Reading a minibinder's interface with stringent starvation protein B

The surface this binder covers on Sphingomonas stringent starvation protein B is a stretch of beta strands bordered by loops and short helices. The 90-residue minibinder meets it mainly with its first and third helices.

Target sequence: MSDGLPDSLIPYDEIVQEALRAVVGRVLGSVAANGGLPGDHHFYITFKTHAAGVDIPQRLIERFPDEMTIVMQNRYWDLVVDDERFSVGLSFNQVASKLVIPYAAVTGFHDPSVNFELRFQAQDGPDGPDPHDEAENDGPTVVPVEDGSNVVAVDFKRKK

Starting binder: RIFNKIFKILFELIQALENDNNNPEVIRDILKKAARIVAKYLKDIDSEEERKKKMKKFKNIVLSIFFQYYDDDDLDDEVEEIFDDIFDDQ

The predicted pose of the binder on its target:
Amino acid sequence: MSDGLPDSLIPYDEIVQEALRAVVGRVLGSVAANGGLPGDHHFYITFKTHAAGVDIPQRLIERFPDEMTIVMQNRYWDLVVDDERFSVGLSFNQVASKLVIPYAAVTGFHDPSVNFELRFQAQDGPDGPDPHDEAENDGPTVVPVEDGSNVVAVDFKRKK
Amino acid sequence: RIFNKIFKILFELIQALENDNNNPEVIRDILKKAARIVAKYLKDIDSEEERKKKMKKFKNIVLSIFFQYYDDDDLDDEVEEIFDDIFDDQ
């Protein structure tokens, strides 16, 4: 105790991860403001179905009790975006559903039209995030703070 | 990377499901292509338990997409069979 340097009392890992989750909100907010996805963009969004604040029909939770992936391209409605969560209408098995998804529940965001990817460590119930879920990468995709060696860098083209 | 490859193939699946071409053989060919890419990716993972966990994750993504875009529960069983067959063949 007397000789140790303290670990950081500032939770940088959590702060950076939260900032990266805000990128999802910023992208979805732009889609809502524009009334649709531009060009050939399409999103795959993966989230933990039992995460705090997720509000989706029980039949989706029963079918996908761990994680669920939704696709946003042409068949969605009523996209509402705020700083903490988004809600969207989607059809599943011909039944219209409203999904409310906090960014904290999101484990993956993919736009393969431009090879854009964000992956997040989820707040798992019993064991916490799985640190071996994915190999570390250097692209525009980031699992930032838990690895230390992986810097959050959005290095896809920013020429818009 | 593997997720980019998988999601591009899954977009082919979405387009097949949305277009007039709901041919089951086309859908099965796309699923087999996806499963083979997943199997190739998982081949280098030493832990059998980790391979099964990741394979289940990829199957779950495919099933989520079918549930959103396709109205046929029988095809869920076929997705499971395709992935199991490719992985069990080792």

Structures and outcomes alike are computed, not measured, and each effect comes from comparing predicted interfaces. Every variant is built on, and judged against, the best binder so far, called the working design. Mutated residues are the binder's, and the partners they touch are the target's.

Q: What do p.Phe7Thr, p.Lys57Arg and p.Tyr69Ile do? Phe7, in helix 1, packs against Tyr44, His110 and Pro112. In helix 3, Lys57 pairs with Asp133, and Tyr69 touches Val71 and Arg75.

A: The variant ranks far worse. Thr7 loses His110, Arg57 loses the salt bridge, and Ile69 finds no steady partner. Replacing two aromatic rings probably leaves too little surface for packing.

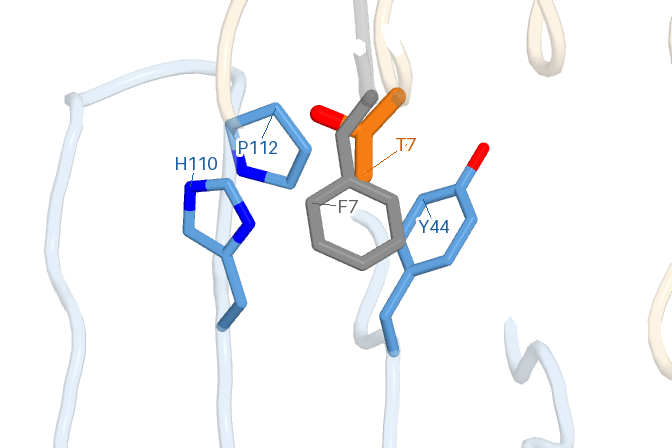
The p.Phe7Thr site with target Tyr44, His110 and Pro112, showing the old side chain in gray, the new in orange and target residues in blue. Only one of the repeated predictions is pictured each time, with dashes for its possible hydrogen bonds; the text follows the consensus of the predictions, so the two can differ.

Q: How does helix 3 take p.Leu63Met, p.Ser64Asn and p.Gln68Ser? Leu63 grazes Phe64, while Ser64 and Gln68 hydrogen-bond to the backbone of Thr69 and Val71, respectively.

A: Predicted affinity is far lower. The binder cannot be placed reliably, so its new contacts are unknown. Disturbing both bonds to the target strand is a plausible cause.

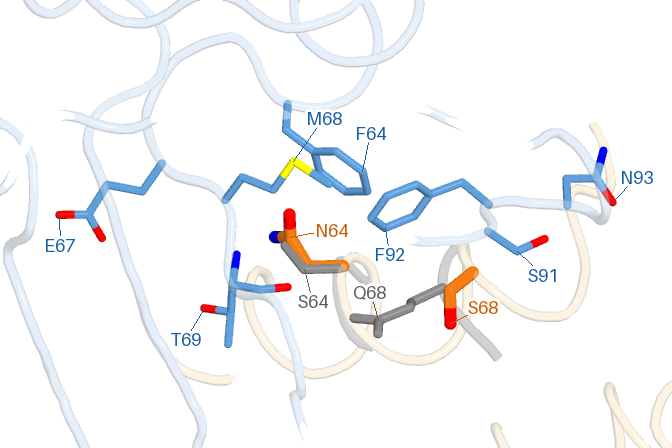
The p.Ser64Asn and p.Gln68Ser sites with target Phe64, Thr69 and Phe92.

Q: What about p.Phe7Val and p.Glu18Asp in helix 1? Phe7 lies against Tyr44, His110 and Pro112, and Glu18 forms a salt bridge with Arg75.

A: This pair ranks far worse. Asp18 keeps the bridge, but Val7 retains only Pro112, and neighboring binder contacts loosen. A small side chain at 7 seems unable to span the patch.

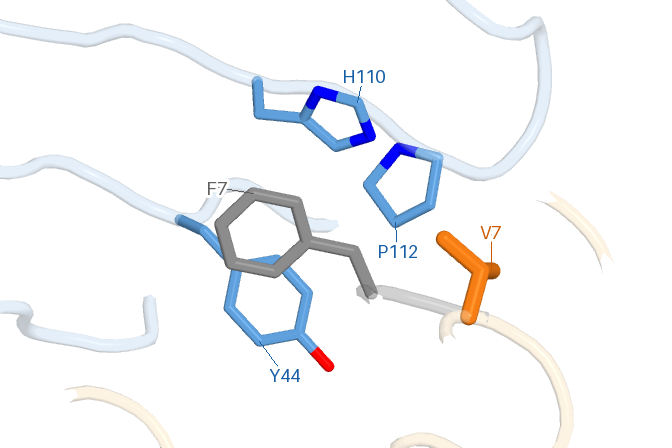
The p.Phe7Val site with target Tyr44, His110 and Pro112.

Q: What follows from p.Leu10Ile, p.Lys53Arg and p.Gln68Glu? Leu10 brushes Tyr44, Lys53 pairs with Asp130, and Gln68 sits against Val71 and Phe92.

A: Predicted affinity is lower. All three keep their contacts, although the binder's Phe11 loses a hydrogen bond to Tyr44. Placing a charge among hydrophobic residues at 68 may be costly.

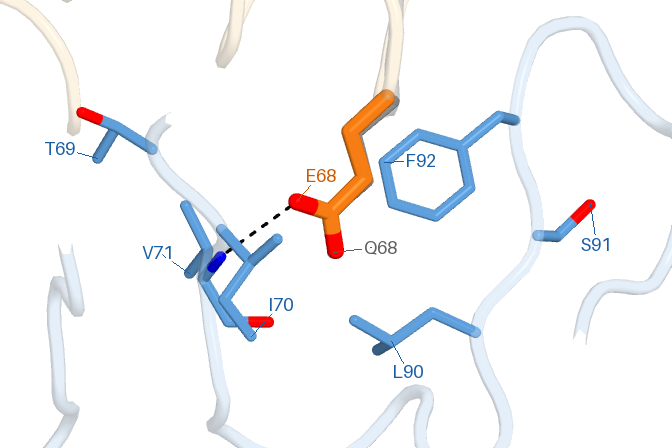
The p.Gln68Glu site with target Val71, Leu90 and Phe92.

Q: How do p.Asn60Gly and p.Tyr69Trp fare? Asn60 hydrogen-bonds to the Glu67 backbone, and Tyr69 rests on Val71 and Arg75.

A: They rank worse. Gly60 loses the bond, and Trp69 keeps only Val71. Glycine also tends to destabilize helices, which may contribute.

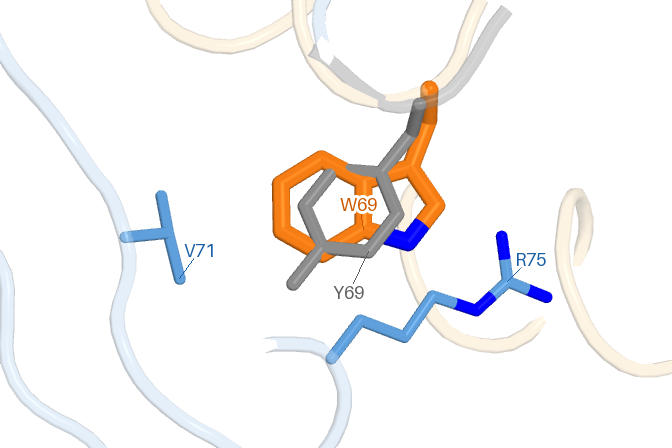
The p.Tyr69Trp site with target Val71 and Arg75.

Q: What comes of p.Glu50Tyr and p.Phe67Ser? Glu50 sits near the like-charged Asp133. Phe67 nestles among Leu60, Arg63, Phe64, Phe92 and Asn93.

A: The ranking holds about level, and the working design stays. Ser67 keeps only a backbone hydrogen bond with Asn93, while Tyr50 grazes Asp130. Relieved repulsion might offset the lost packing, or the ring may matter less than it appears.

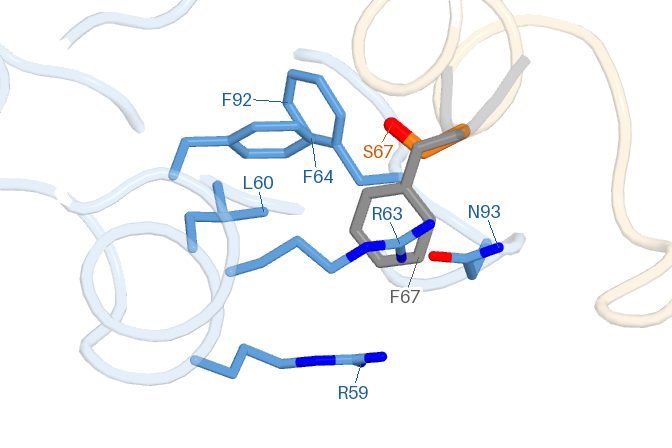
The p.Phe67Ser site with target Leu60, Arg63, Phe64, Phe92 and Asn93.

Q: How does helix 1 respond to p.Lys8Arg, p.Ile14Phe and p.Glu18Gln? Lys8 touches Pro112 and Asn115, Ile14 packs against Tyr44 and Val71, and Glu18 pairs with Arg75.

A: The result ranks worse. Arg8 only skims Asn115, Phe14 loses Tyr44, and Gln18 switches to Gln73. Binder residues 7 and 11 both lose hydrogen bonds to Tyr44, suggesting that the bulkier ring nudges the helix aside.

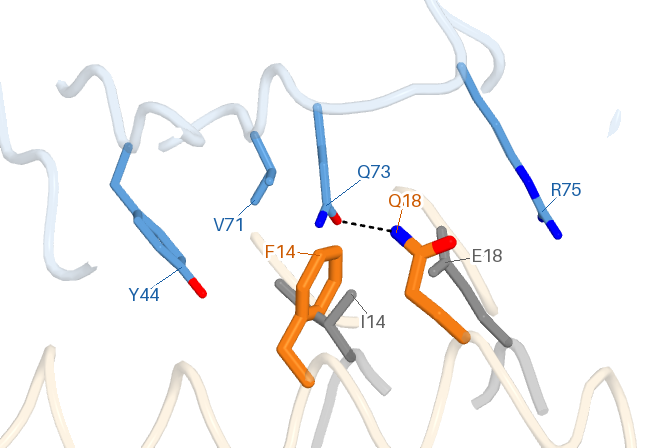
The p.Ile14Phe and p.Glu18Gln sites with target Tyr44, Val71, Gln73 and Arg75.

Q: What happens with p.Ser64Val and p.Asp76Glu? Ser64 contacts Phe64 and Thr69, and Asp76, in helix 4, pairs with Arg63.

A: Predicted affinity is essentially unchanged, and neither mutation is kept. The binder shifts, Glu76 retains its bridge, and Val64 trades the Thr69 hydrogen bond for contact with Met68. Extra packing apparently compensates.

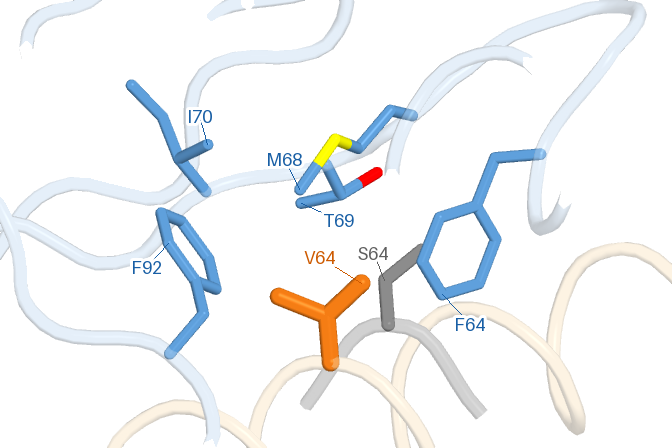
The p.Ser64Val site with target Phe64, Met68 and Thr69.

Q: Where do p.Phe11Leu, p.Lys53Glu and p.Leu63Phe lead? Phe11 touches His42 and Gln73 and hydrogen-bonds to Tyr44 through the backbone. Lys53 pairs with Asp130, and Leu63 brushes Phe64.

A: To a variant that ranks worse. Phe63 gains packing against Phe64, but Leu11 holds only His42 and Glu53 has no steady partner. The smaller side chain and the reversed charge are both suspects.

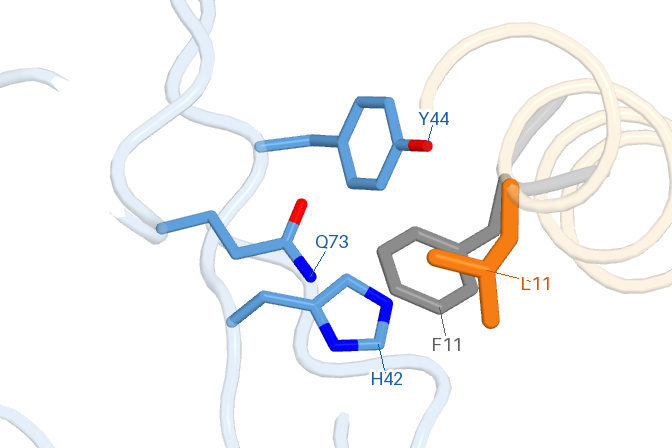
The p.Phe11Leu site with target His42, Tyr44 and Gln73.

Q: What is the effect of p.Phe3Val, p.Phe11Trp and p.Glu18Met? Phe3 covers His110 and Arg119, Phe11 meets His42, Tyr44 and Gln73, and Glu18 pairs with Arg75.

A: The variant ranks about the same and is set aside. Trp11 preserves its partners, Met18 lies along Gln73 and Arg75, and Val3 loses steady contact. Gains and losses may cancel.

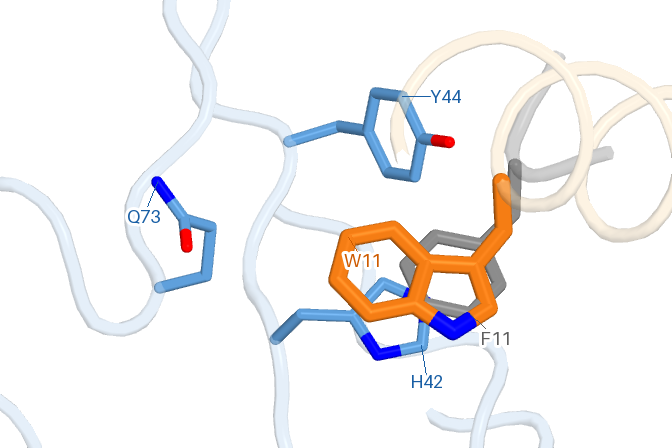
The p.Phe11Trp site with target His42, Tyr44 and Gln73.

Q: And p.Phe11Trp with p.Lys57Arg? Phe11 sits by His42, Tyr44 and Gln73, while Lys57 pairs with Asp133 near the positive Arg119.

A: Predicted affinity is higher, and both mutations enter the working design. Trp11 keeps the same partners with a broader ring, and Arg57 now bridges to Glu67. Either could help, though each has also appeared in a variant that brought no gain.

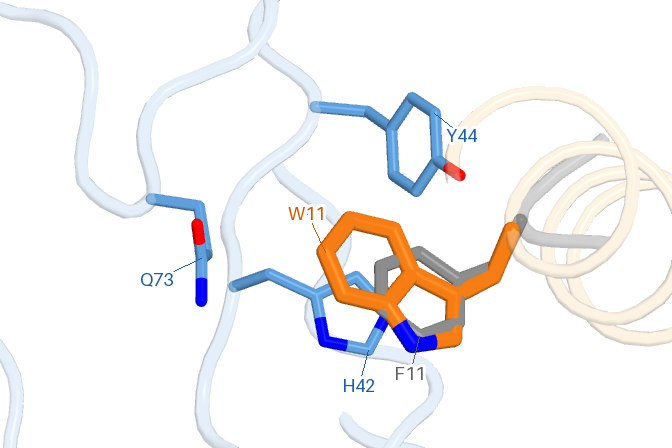
The p.Phe11Trp site with target His42, Tyr44 and Gln73.

Q: What do p.Arg57Glu and p.Ile61Val change? Arg57 pairs with Glu67 near Arg119, and Ile61 packs against Thr69.

A: The design ranks worse. Val61 still reaches Thr69, but Glu57 has no steady contact. The nearby target acids probably suit a positive residue better.

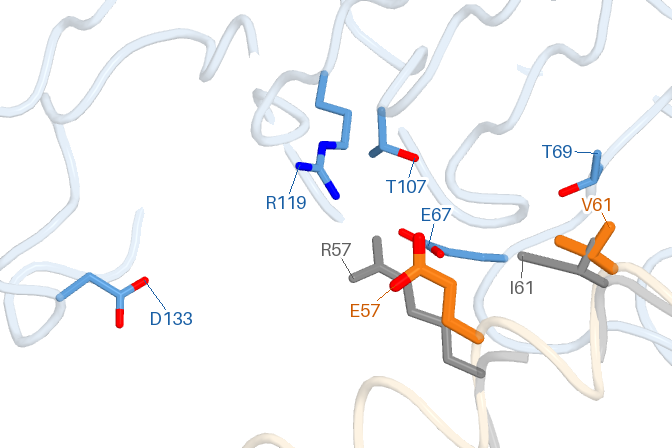
The p.Arg57Glu and p.Ile61Val sites with target Glu67, Thr69, Arg119 and Asp133.

Q: How about p.Arg1Ser, p.Glu18Met and p.Tyr69Phe? Arg1, at the binder's tip, grazes Glu117. Glu18 pairs with Arg75, and Tyr69 now rests on Val71 alone.

A: This combination ranks better, and all three are carried forward. Ser1 hydrogen-bonds to Glu117, Met18 packs along Arg75, and Phe69 adds Gln73. Nonpolar packing may suit this edge better than a salt bridge, though the credit cannot be divided.

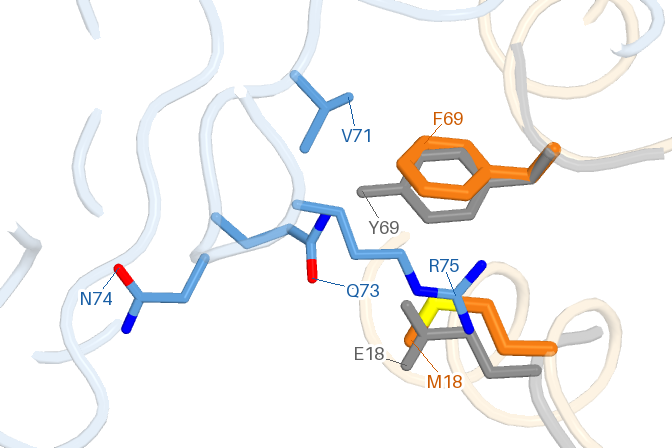
The p.Tyr69Phe and p.Glu18Met sites with target Val71, Gln73 and Arg75.

Q: What results from p.Phe7Trp and p.Lys53Glu? Phe7 spans Tyr44, His110 and Pro112, and Lys53 pairs with Asp130.

A: Predicted affinity is lower. Trp7 keeps its partners, but Glu53 loses the bridge, and the binder's Ser1 and Phe3 lose their contacts. The larger ring may lift the start of helix 1.

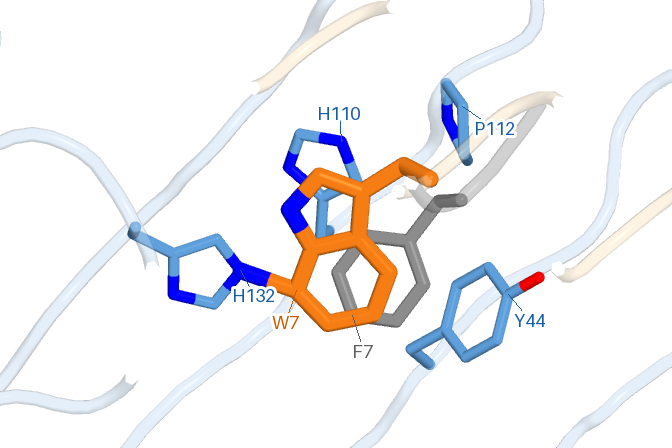
The p.Phe7Trp site with target Tyr44, His110 and Pro112.

Q: What if p.Phe7Trp comes with p.Met18Glu? Phe7 covers that same patch, and Met18 lies along Arg75.

A: The pair ranks worse. Trp7 adds a hydrogen bond to His110, and Glu18 bonds to Gln73 instead of touching Arg75. Once more the binder's Ser1 loses Glu117 and its Phe3 loses His110, which hints at crowding by tryptophan.

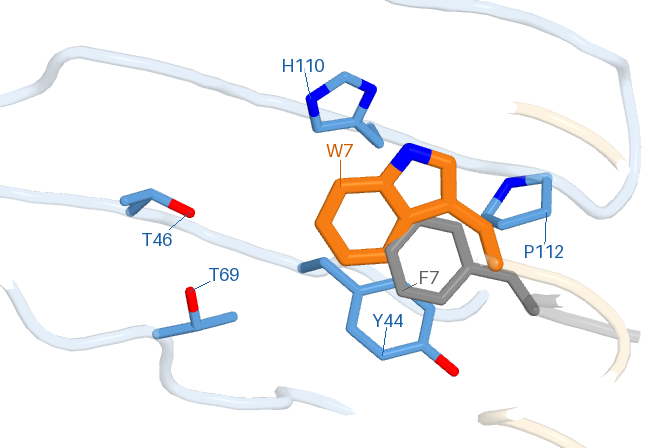
The p.Phe7Trp site with target Tyr44, His110 and Pro112.

The best design overall carries p.Arg1Ser, p.Phe11Trp, p.Glu18Met, p.Lys57Arg and p.Tyr69Phe. It ranks better than the start, with a confidently predicted interface.

Final binder: SIFNKIFKILWELIQALMNDNNNPEVIRDILKKAARIVAKYLKDIDSEEERKKKMKRFKNIVLSIFFQFYDDDDLDDEVEEIFDDIFDDQ

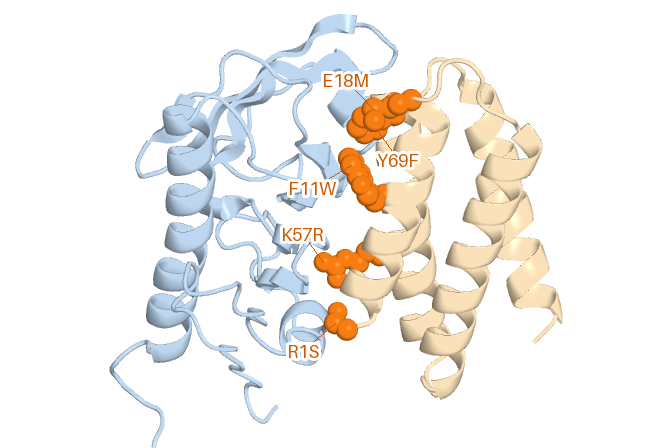
The final complex, with the target in pale blue, the binder in pale orange and side chains that differ from the start as orange spheres.

So what does this target want? Since mutations always came in groups, each preference is an inference. On binder helix 1, the predictions favor phenylalanine at 7 over the target's Tyr44, His110 and Pro112, and a large aromatic at 11 beside His42 and Gln73. They also favor keeping isoleucine at 14, with methionine at 18 along Arg75 and serine at 1 near Glu117.

On helix 3, they favor positive residues at 53 and 57 facing the target's Asp130, Glu67 and Asp133. Asparagine at 60 and glutamine at 68 bond to the target backbone, and phenylalanine at 69 covers Val71 and Gln73. Positions 64 and 67 appear more forgiving, accepting valine and serine, respectively.

The predictions argue against shrinking or enlarging the ring at 7, adding bulk at 14, placing glycine at 60, and putting acids at 53, 57 or 68.